The target is the pyrroloquinoline quinone biosynthesis peptide chaperone PqqD from Pseudonocardiales bacterium.

Target sequence: MTAAALSLTDRPRLRRGVRAATDPLTDETVLLFPEGVLILNETAAAVVRQCDGCHSVADVVQAVGEVYDDVAVEDVMSLLRDLIAQNLLVADRE

Starting binder sequence: PPSKKPFKIKLYRFSSKAGGPLAPALRSLFRKVFFEGDDDEEVDEETVQIILQFARAFIKIIKKEEEEEQ

Co-folded model of the target and the binder:
Amino acid sequence: MTAAALSLTDRPRLRRGVRAATDPLTDETVLLFPEGVLILNETAAAVVRQCDGCHSVADVVQAVGEVYDDVAVEDVMSLLRDLIAQNLLVADRE
Amino acid sequence: PPSKKPFKIKLYRFSSKAGGPLAPALRSLFRKVFFEGDDDEEVDEETVQIILQFARAFIKIIKKEEEEEQ
Repeated sequence: MTAAALSLTDRPRLRRGVRAATDPLTDETVLLFPEGVLILNETAAAVVRQCDGCHSVADVVQAVGEVYDDVAVEDVMSLLRDLIAQNLLVADRE
Repeated sequence: PPSKKPFKIKLYRFSSKAGGPLAPALRSLFRKVFFEGDDDEEVDEETVQIILQFARAFIKIIKKEEEEEQ
């Protein structure tokens, strides 16, 4: 799936070969993969933690919105599209 | 509930131009550990922490290079 095709009903997950870990020194979530490392701040990590192939994008927005104020669907979509463009997320249609 | 900070991501690629010889070594290692063992092979937590230490070292080098170019 291309990043532009992402919709609210898609169920994003980390691509095979990408692992999430928490840096115990900084408490930041990092994605580890053969091409590099991606550092996520606290809010981006909250989004990615919901991306398990079992939650739609709409579900992810709701879950993050329960923790934070001012969560915009467009901001979550932009983040997810960016990660898909980097080949770090994939989204399964159902 | 606290206000959402903007989503921020920072990508550090293992490229031939950044990080010198460390980048290709890490690319080969990460590929072997995370990509090629994706069937029933699980990566134990000790190995993940070792890999994280190498990733941290790479990021530290790249951050110093970025600061010197400001």

Every structure and binding change here is a computational prediction, not an observation.

The binder with K to N at position 4 is predicted to match the starting design, our first incumbent. In the binder's N-terminal loop, lysine lies against the target's T43, Y68 and V71. The shorter asparagine gives up that packing but still hydrogen-bonds to the backbone of D69, so the packing seems dispensable. The incumbent stays.

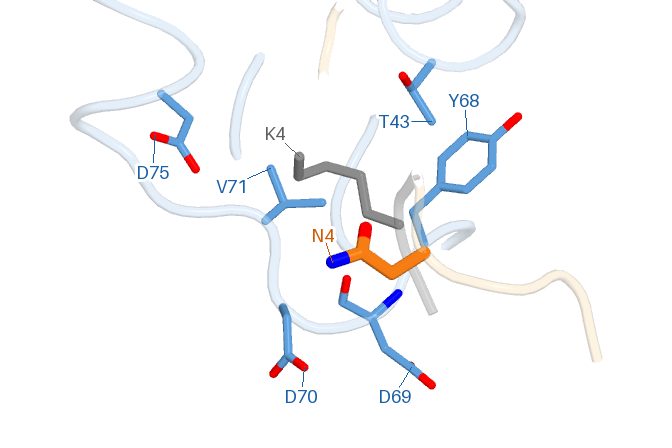
K to N at position 4, with the old side chain gray, the new one orange and target residues, including T43, Y68 and D69, blue. These views use one predicted model apiece and draw its polar contacts as dashes; the text goes by what most predictions agree on, which may be fewer bonds.

Following K to E at position 5, F to Y at 7 and F to M at 34, predicted binding is about as strong as before. Glutamate loses a backbone hydrogen bond to the target's T43, while tyrosine keeps most of the loop phenylalanine's contacts, including A44, V47 and L79. In the first helix, methionine covers the target's G17, R19 and L32 as the ring did, plausibly because it too is large and nonpolar. Nothing carries forward.

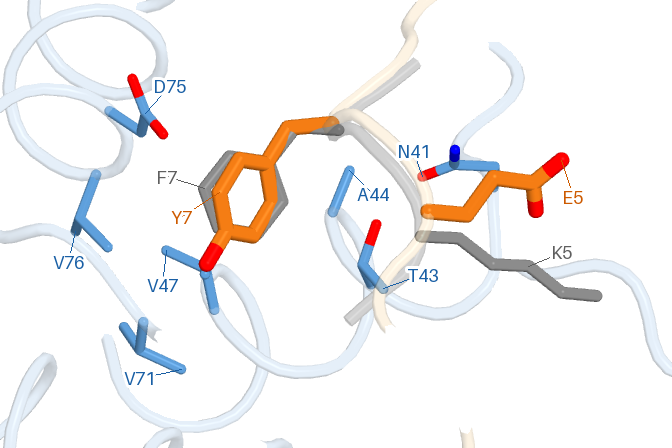
F to Y at position 7 and K to E at 5, near target T43, A44 and V47.

Introduced together, K to R at position 4 and F to D at 7 give a computed affinity that is conserved. Aspartate abandons the ring's largely hydrophobic patch, bonding through its backbone to the target's N41. Arginine gains a salt bridge with the target's D70, which may compensate. We keep the incumbent.

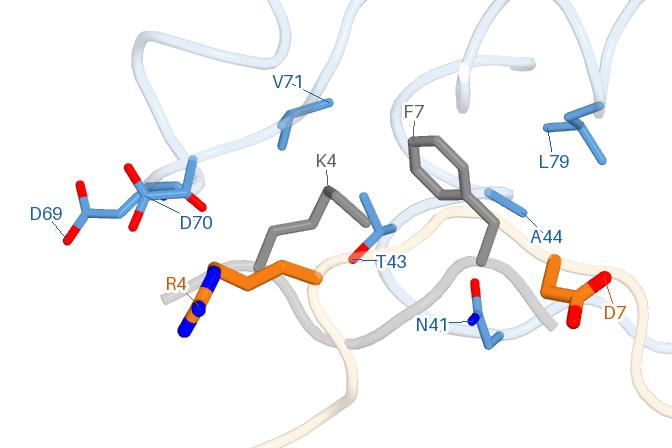
F to D at position 7 and K to R at 4, near target N41, D69 and D70.

In the next step, it would seem that F to L at position 35 leaves predicted affinity higher. At this position in the first helix, leucine still touches the target's R16, G17 and P34, and adds a backbone hydrogen bond to R16. The binder's E45 and V48 also engage the target's R19. Perhaps the smaller side chain lets this region settle closer. This becomes the incumbent.

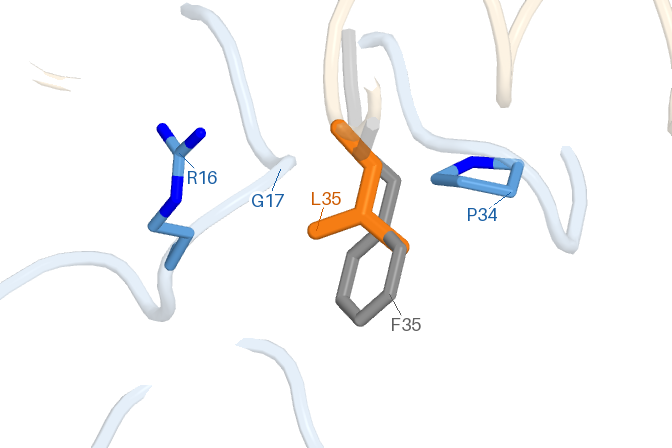
F to L at position 35, beside target R16, G17 and P34.

When introduced into this binder, A to L at position 55 severely impairs modelled binding. Both side chains touch the target's V37 from the second helix, but with leucine the binder's F14, R31 and F34 lose contacts. The likely reading is that there is little room here and extra bulk displaces the neighbors. Alanine stays.

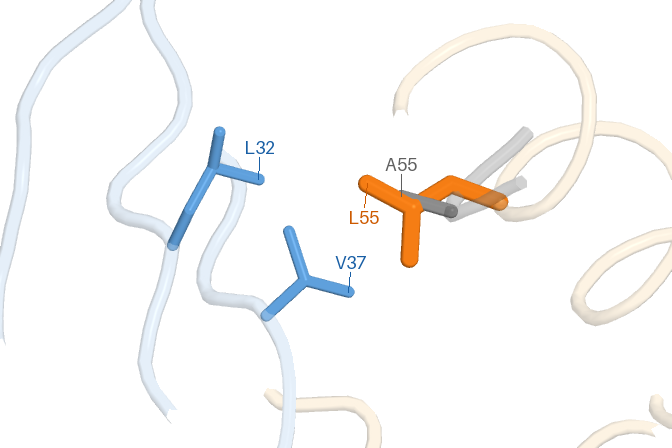
A to L at position 55, beside target L32 and V37.

For K to N at position 8, the predicted effect on binding is essentially null. Either loop residue rests against the target's N41 and hydrogen-bonds to it through the backbone, which probably explains why the side chain can change. The incumbent stands.

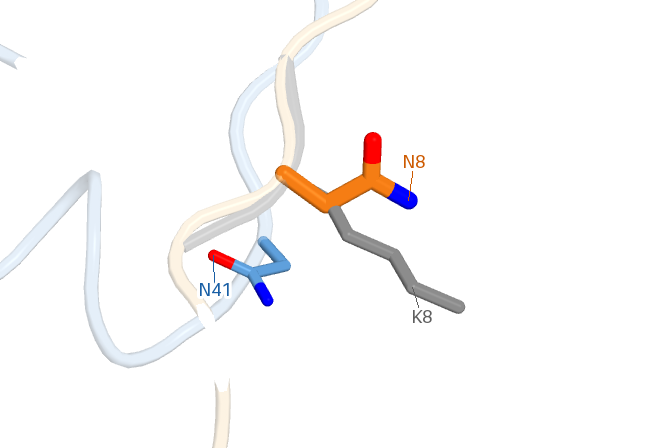
K to N at position 8, beside target N41.

The binder with R to Y at position 13, F to N at 14 and V to E at 43 is predicted to fall far below the incumbent. Originally, the strand arginine hydrogen-bonds to the target's Q86, the loop phenylalanine covers target P34 through V37, and the loop valine's backbone bonds to target R19. The variant cannot be placed reliably, so we have no new contacts to explain the loss. We drop all three.

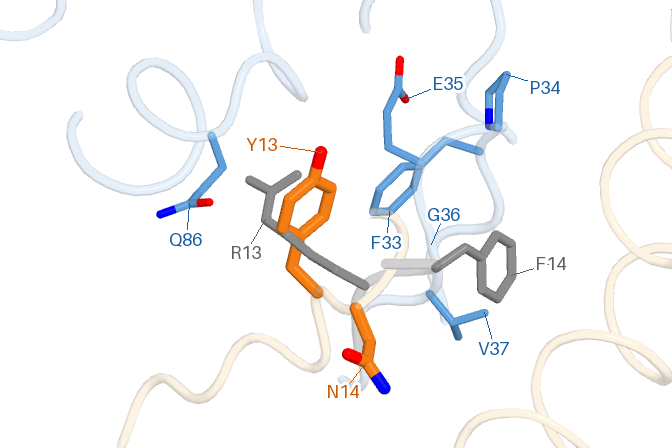
F to N at position 14 and R to Y at 13, overlaid on the earlier pose near target P34, V37 and Q86.

Following R to Q at position 13, G to S at 37 and V to A at 48, the binder is expected to bind much more weakly. Glutamine loses the bond to the target's Q86, serine in the loop loses glycine's backbone bond to R16, and alanine in the second helix no longer reaches R19. The binder's E45 also loses its salt bridge. Loosening around the two target arginines may be the cost, though no edit is isolated. None is kept.

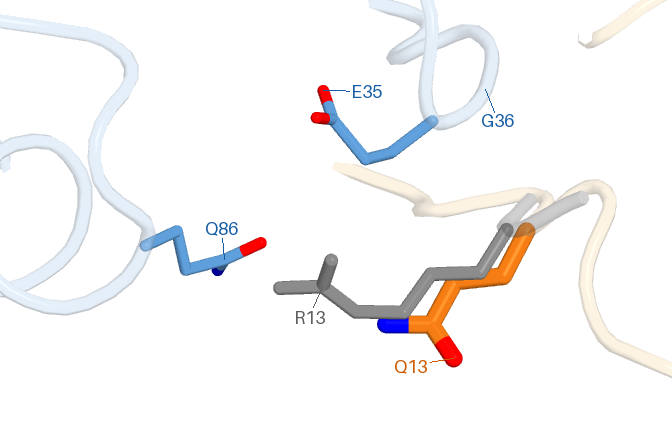
R to Q at position 13, near target E35, G36 and Q86.

Introduced together, K to A at position 5, F to W at 30 and I to N at 59 give a predicted affinity that is badly compromised. Alanine forfeits a salt bridge with the target's E42. In the first helix, bulky tryptophan shifts from target L32 and F33 toward P34, G36 and V37. In the second, polar asparagine loses isoleucine's hydrophobic contact with target I39. Any of these could contribute, and the incumbent remains.

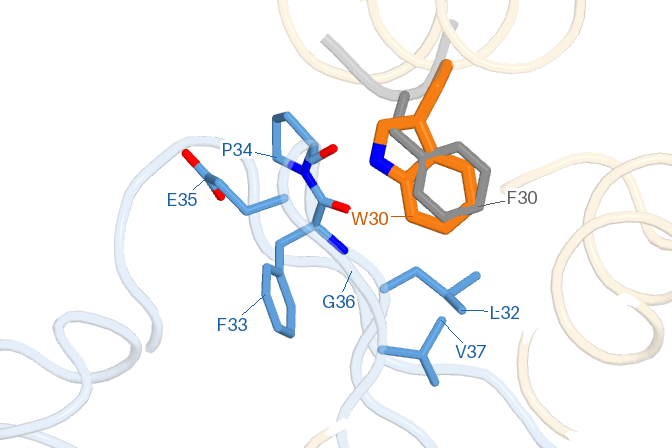
F to W at position 30, among target L32, F33, P34 and V37.

It would seem that S to H at position 3 with F to L at 14 leaves computed affinity lower. Position 3, in the terminal loop, only grazes the target either way. Leucine keeps the backbone bond to the target's E35 but loses P34 and V37, suggesting that the broad ring covers this turn better. We discard the pair.

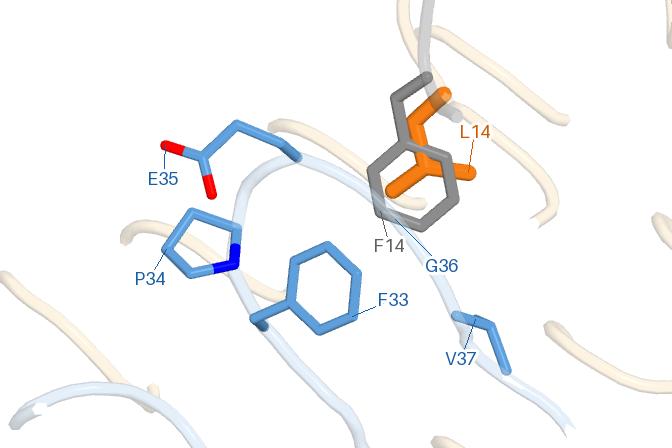
F to L at position 14, beside target P34, E35, G36 and V37.

When introduced into this binder, P to F at position 2 has no appreciable effect on predicted binding. Like proline, the ring merely brushes the target's D69, so it probably buries little surface. The incumbent is unchanged.

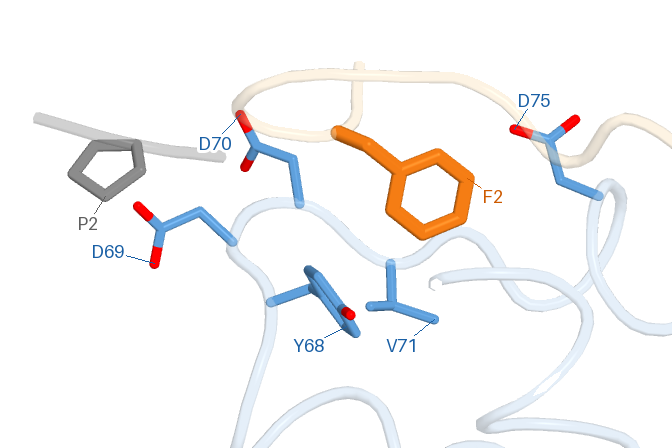
P to F at position 2, with the old binder overlaid on the new pose near target D69.

For K to N at position 4, now on the binder carrying L35, the computed effect is again about null. Asparagine trades lysine's packing and its salt bridge with the target's D75 for a contact with D70. Even that charge pair seems expendable, and we stay with the incumbent.

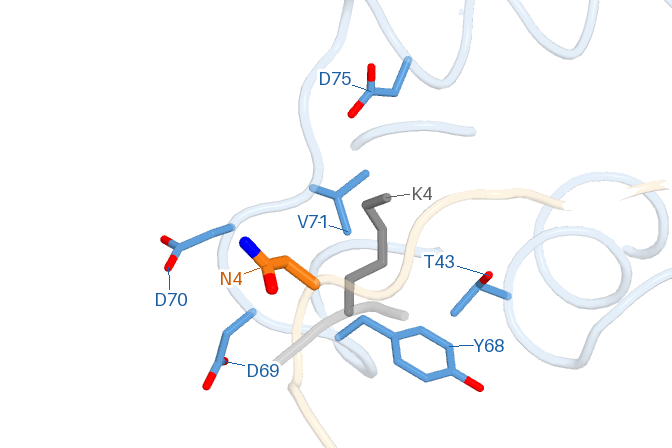
K to N at position 4, near target D69, D70 and D75.

The binder with K to N at position 4, R to P at 13 and F to I at 30 is predicted to outbind the incumbent. Asparagine and proline hardly meet the target, so the bond to its Q86 is evidently not essential. Isoleucine retains target L32 and F33 and adds P34, while the binder's I51 reaches L32 and its R56 pairs with target E28. Snugger helix packing is plausible, but this step cannot apportion credit. All three enter the new incumbent.

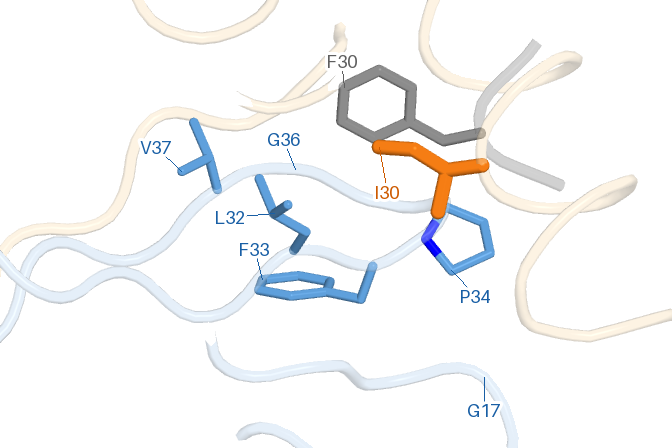
F to I at position 30, beside target L32, F33 and P34.

Following P to N at position 1 and P to F at 6, the binder is expected to bind more strongly. Position 1 has no stable contact before or after. At loop position 6, proline offered only a backbone bond to the target's N41; phenylalanine keeps it, adds one to T43, and nestles against T43, Y68 and V71. A ring suits that largely nonpolar surface, although the edits are not tested apart. Both carry forward.

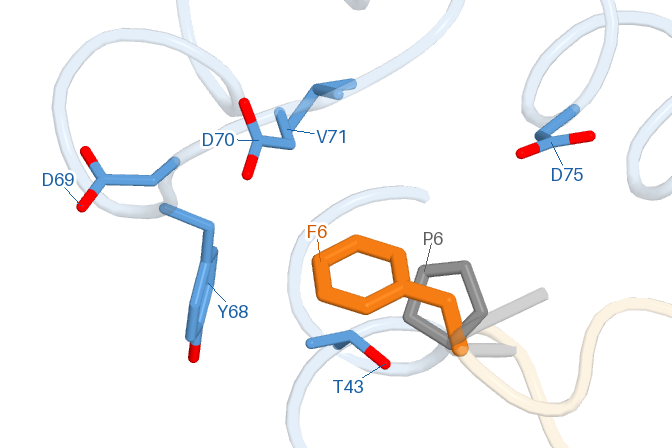
P to F at position 6, beside target T43, Y68 and V71.

Introduced into the binder, F to R at position 7 gives a modelled affinity that is compromised. Arginine makes no lasting contact where the ring sat among the target's A44, V47, V76 and L79, and the binder's F6 and K8 lose backbone bonds. Since aspartate was tolerated in an earlier combination, the cost may reflect this wider loop disturbance as well as lost packing. Phenylalanine stays.

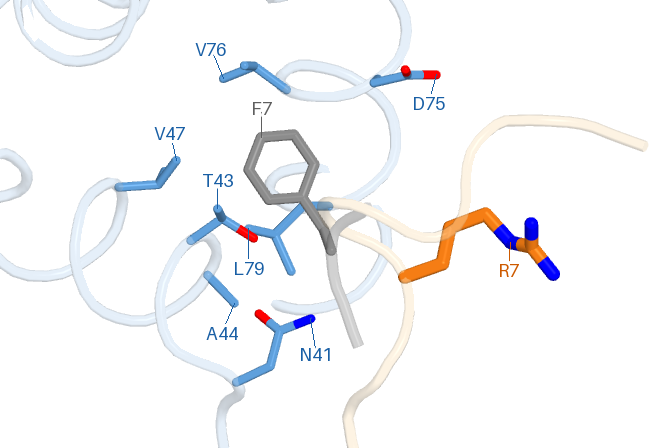
F to R at position 7, near target A44, V47, V76 and L79.

It would seem that P to F at position 2 with I to A at 59 leaves predicted affinity far lower. The pose shifts, and the new ring lands among the target's V47, Y68 and V76, while alanine loses target V37 and I39. Because the position 2 edit alone was neutral earlier, suspicion falls on the shortened side chain at 59. We reject the pair.

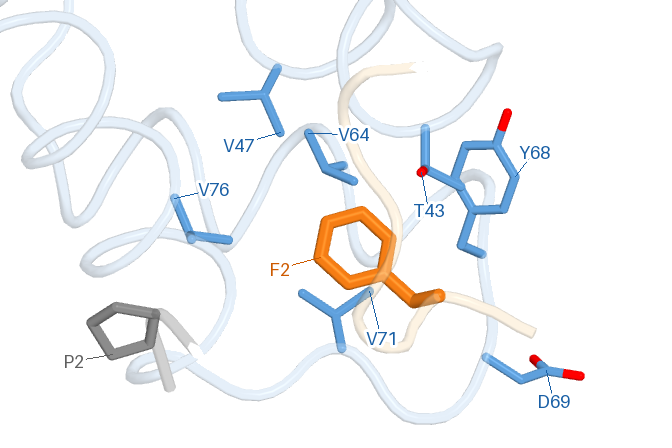
P to F at position 2, with the old binder overlaid on the new pose near target V47, Y68 and V76.

When introduced together, P to F at position 2, K to N at 8 and D to E at 39 have little effect on computed binding. This time the ring settles by the target's S78, L79 and D82, suggesting a mobile tail. Asparagine preserves the backbone bonds to target N41, and glutamate, in the loop between the helices, preserves the salt bridge to target R16. The incumbent holds.

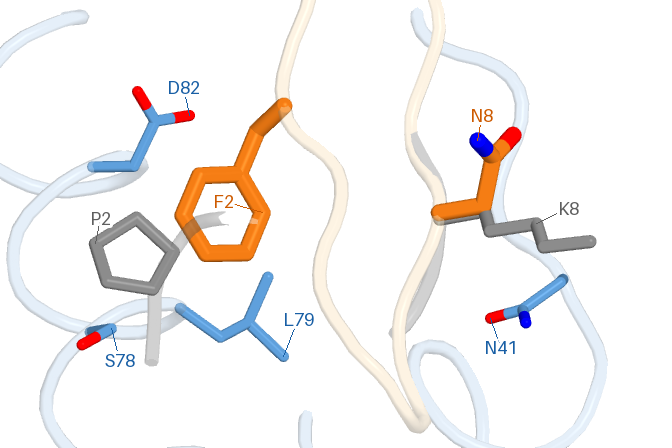
K to N at position 8 and P to F at 2, near target N41, L79 and D82.

For Y to Q at position 12 with F to K at 34, the predicted effect is strongly unfavorable. In the strand, glutamine keeps the backbone bond to the target's V37 but loses tyrosine's packing on I39. Lysine retains only target G17, losing R19 and L32, and the binder's L35 lets go of R16. A positive charge near two target arginines may add repulsion to the lost packing. Neither edit survives.

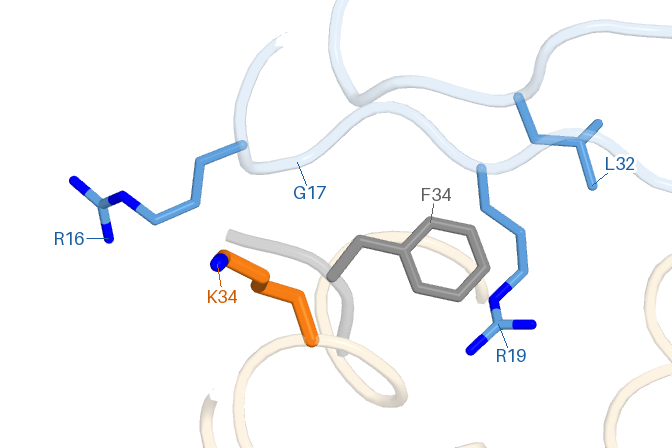
F to K at position 34, near target R16, G17, R19 and L32.

The binder with Y to Q at position 12, F to L at 14 and F to M at 34 is predicted to underperform the incumbent by a wide margin. No trustworthy pose emerges, so contacts cannot tell us why. Methionine at 34 was tolerated earlier, which points tentatively to losing the rings that cover the target's I39 and its P34 turn. We retain the incumbent.

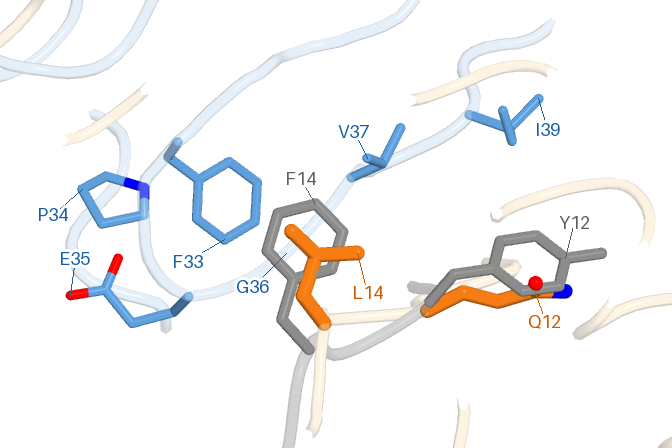
F to L at position 14 and Y to Q at 12, overlaid on the earlier pose near target P34, V37 and I39.

The best design overall therefore carries N1, N4, F6, P13, I30 and L35. It is predicted to bind far better than the start, with a confidently modelled interface.

Final sequence: NPSNKFFKIKLYPFSSKAGGPLAPALRSLIRKVFLEGDDDEEVDEETVQIILQFARAFIKIIKKEEEEEQ

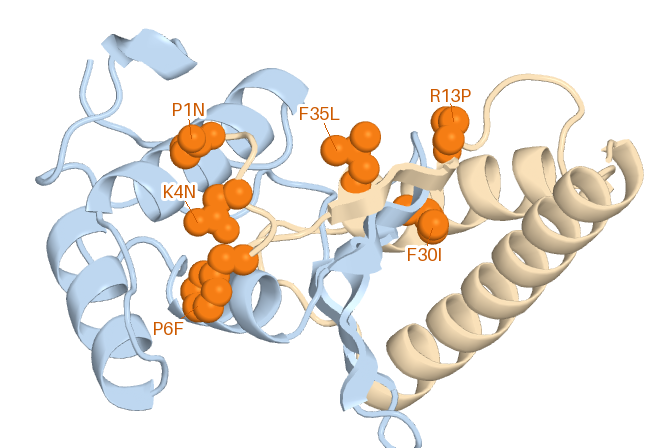
The final complex, target pale blue and binder pale orange, with side chains that differ from the start as orange spheres.

So what does this target want? The predictions favor a binder whose residues 8, 10, 12 and 14 hydrogen-bond through their backbones along the target's N41, I39, V37 and E35, with hydrophobic I9 and L11 against target L38. They favor rings at binder positions 12 and 14, and phenylalanines at 6 and 7 for the surface between target T43, Y68 and L79.

In the binder's helices, they favor carefully sized nonpolar side chains: isoleucine at 30 and 59, phenylalanine or perhaps methionine at 34, leucine at 35, and small alanine at 55. Around these, the binder's D39 and E45 complement target R16 and R19, and its R56 pairs with target D23. The first few residues and the side chain at 8 look forgiving.

The clearest things to avoid are bulk at 55 and arginine at 7. With less certainty, since the edits came in groups, the predictions also discourage lysine at 34, a small or polar residue at 59, losing the rings at 12 and 14, and disturbing G37 and V48 where the binder meets the target's arginines.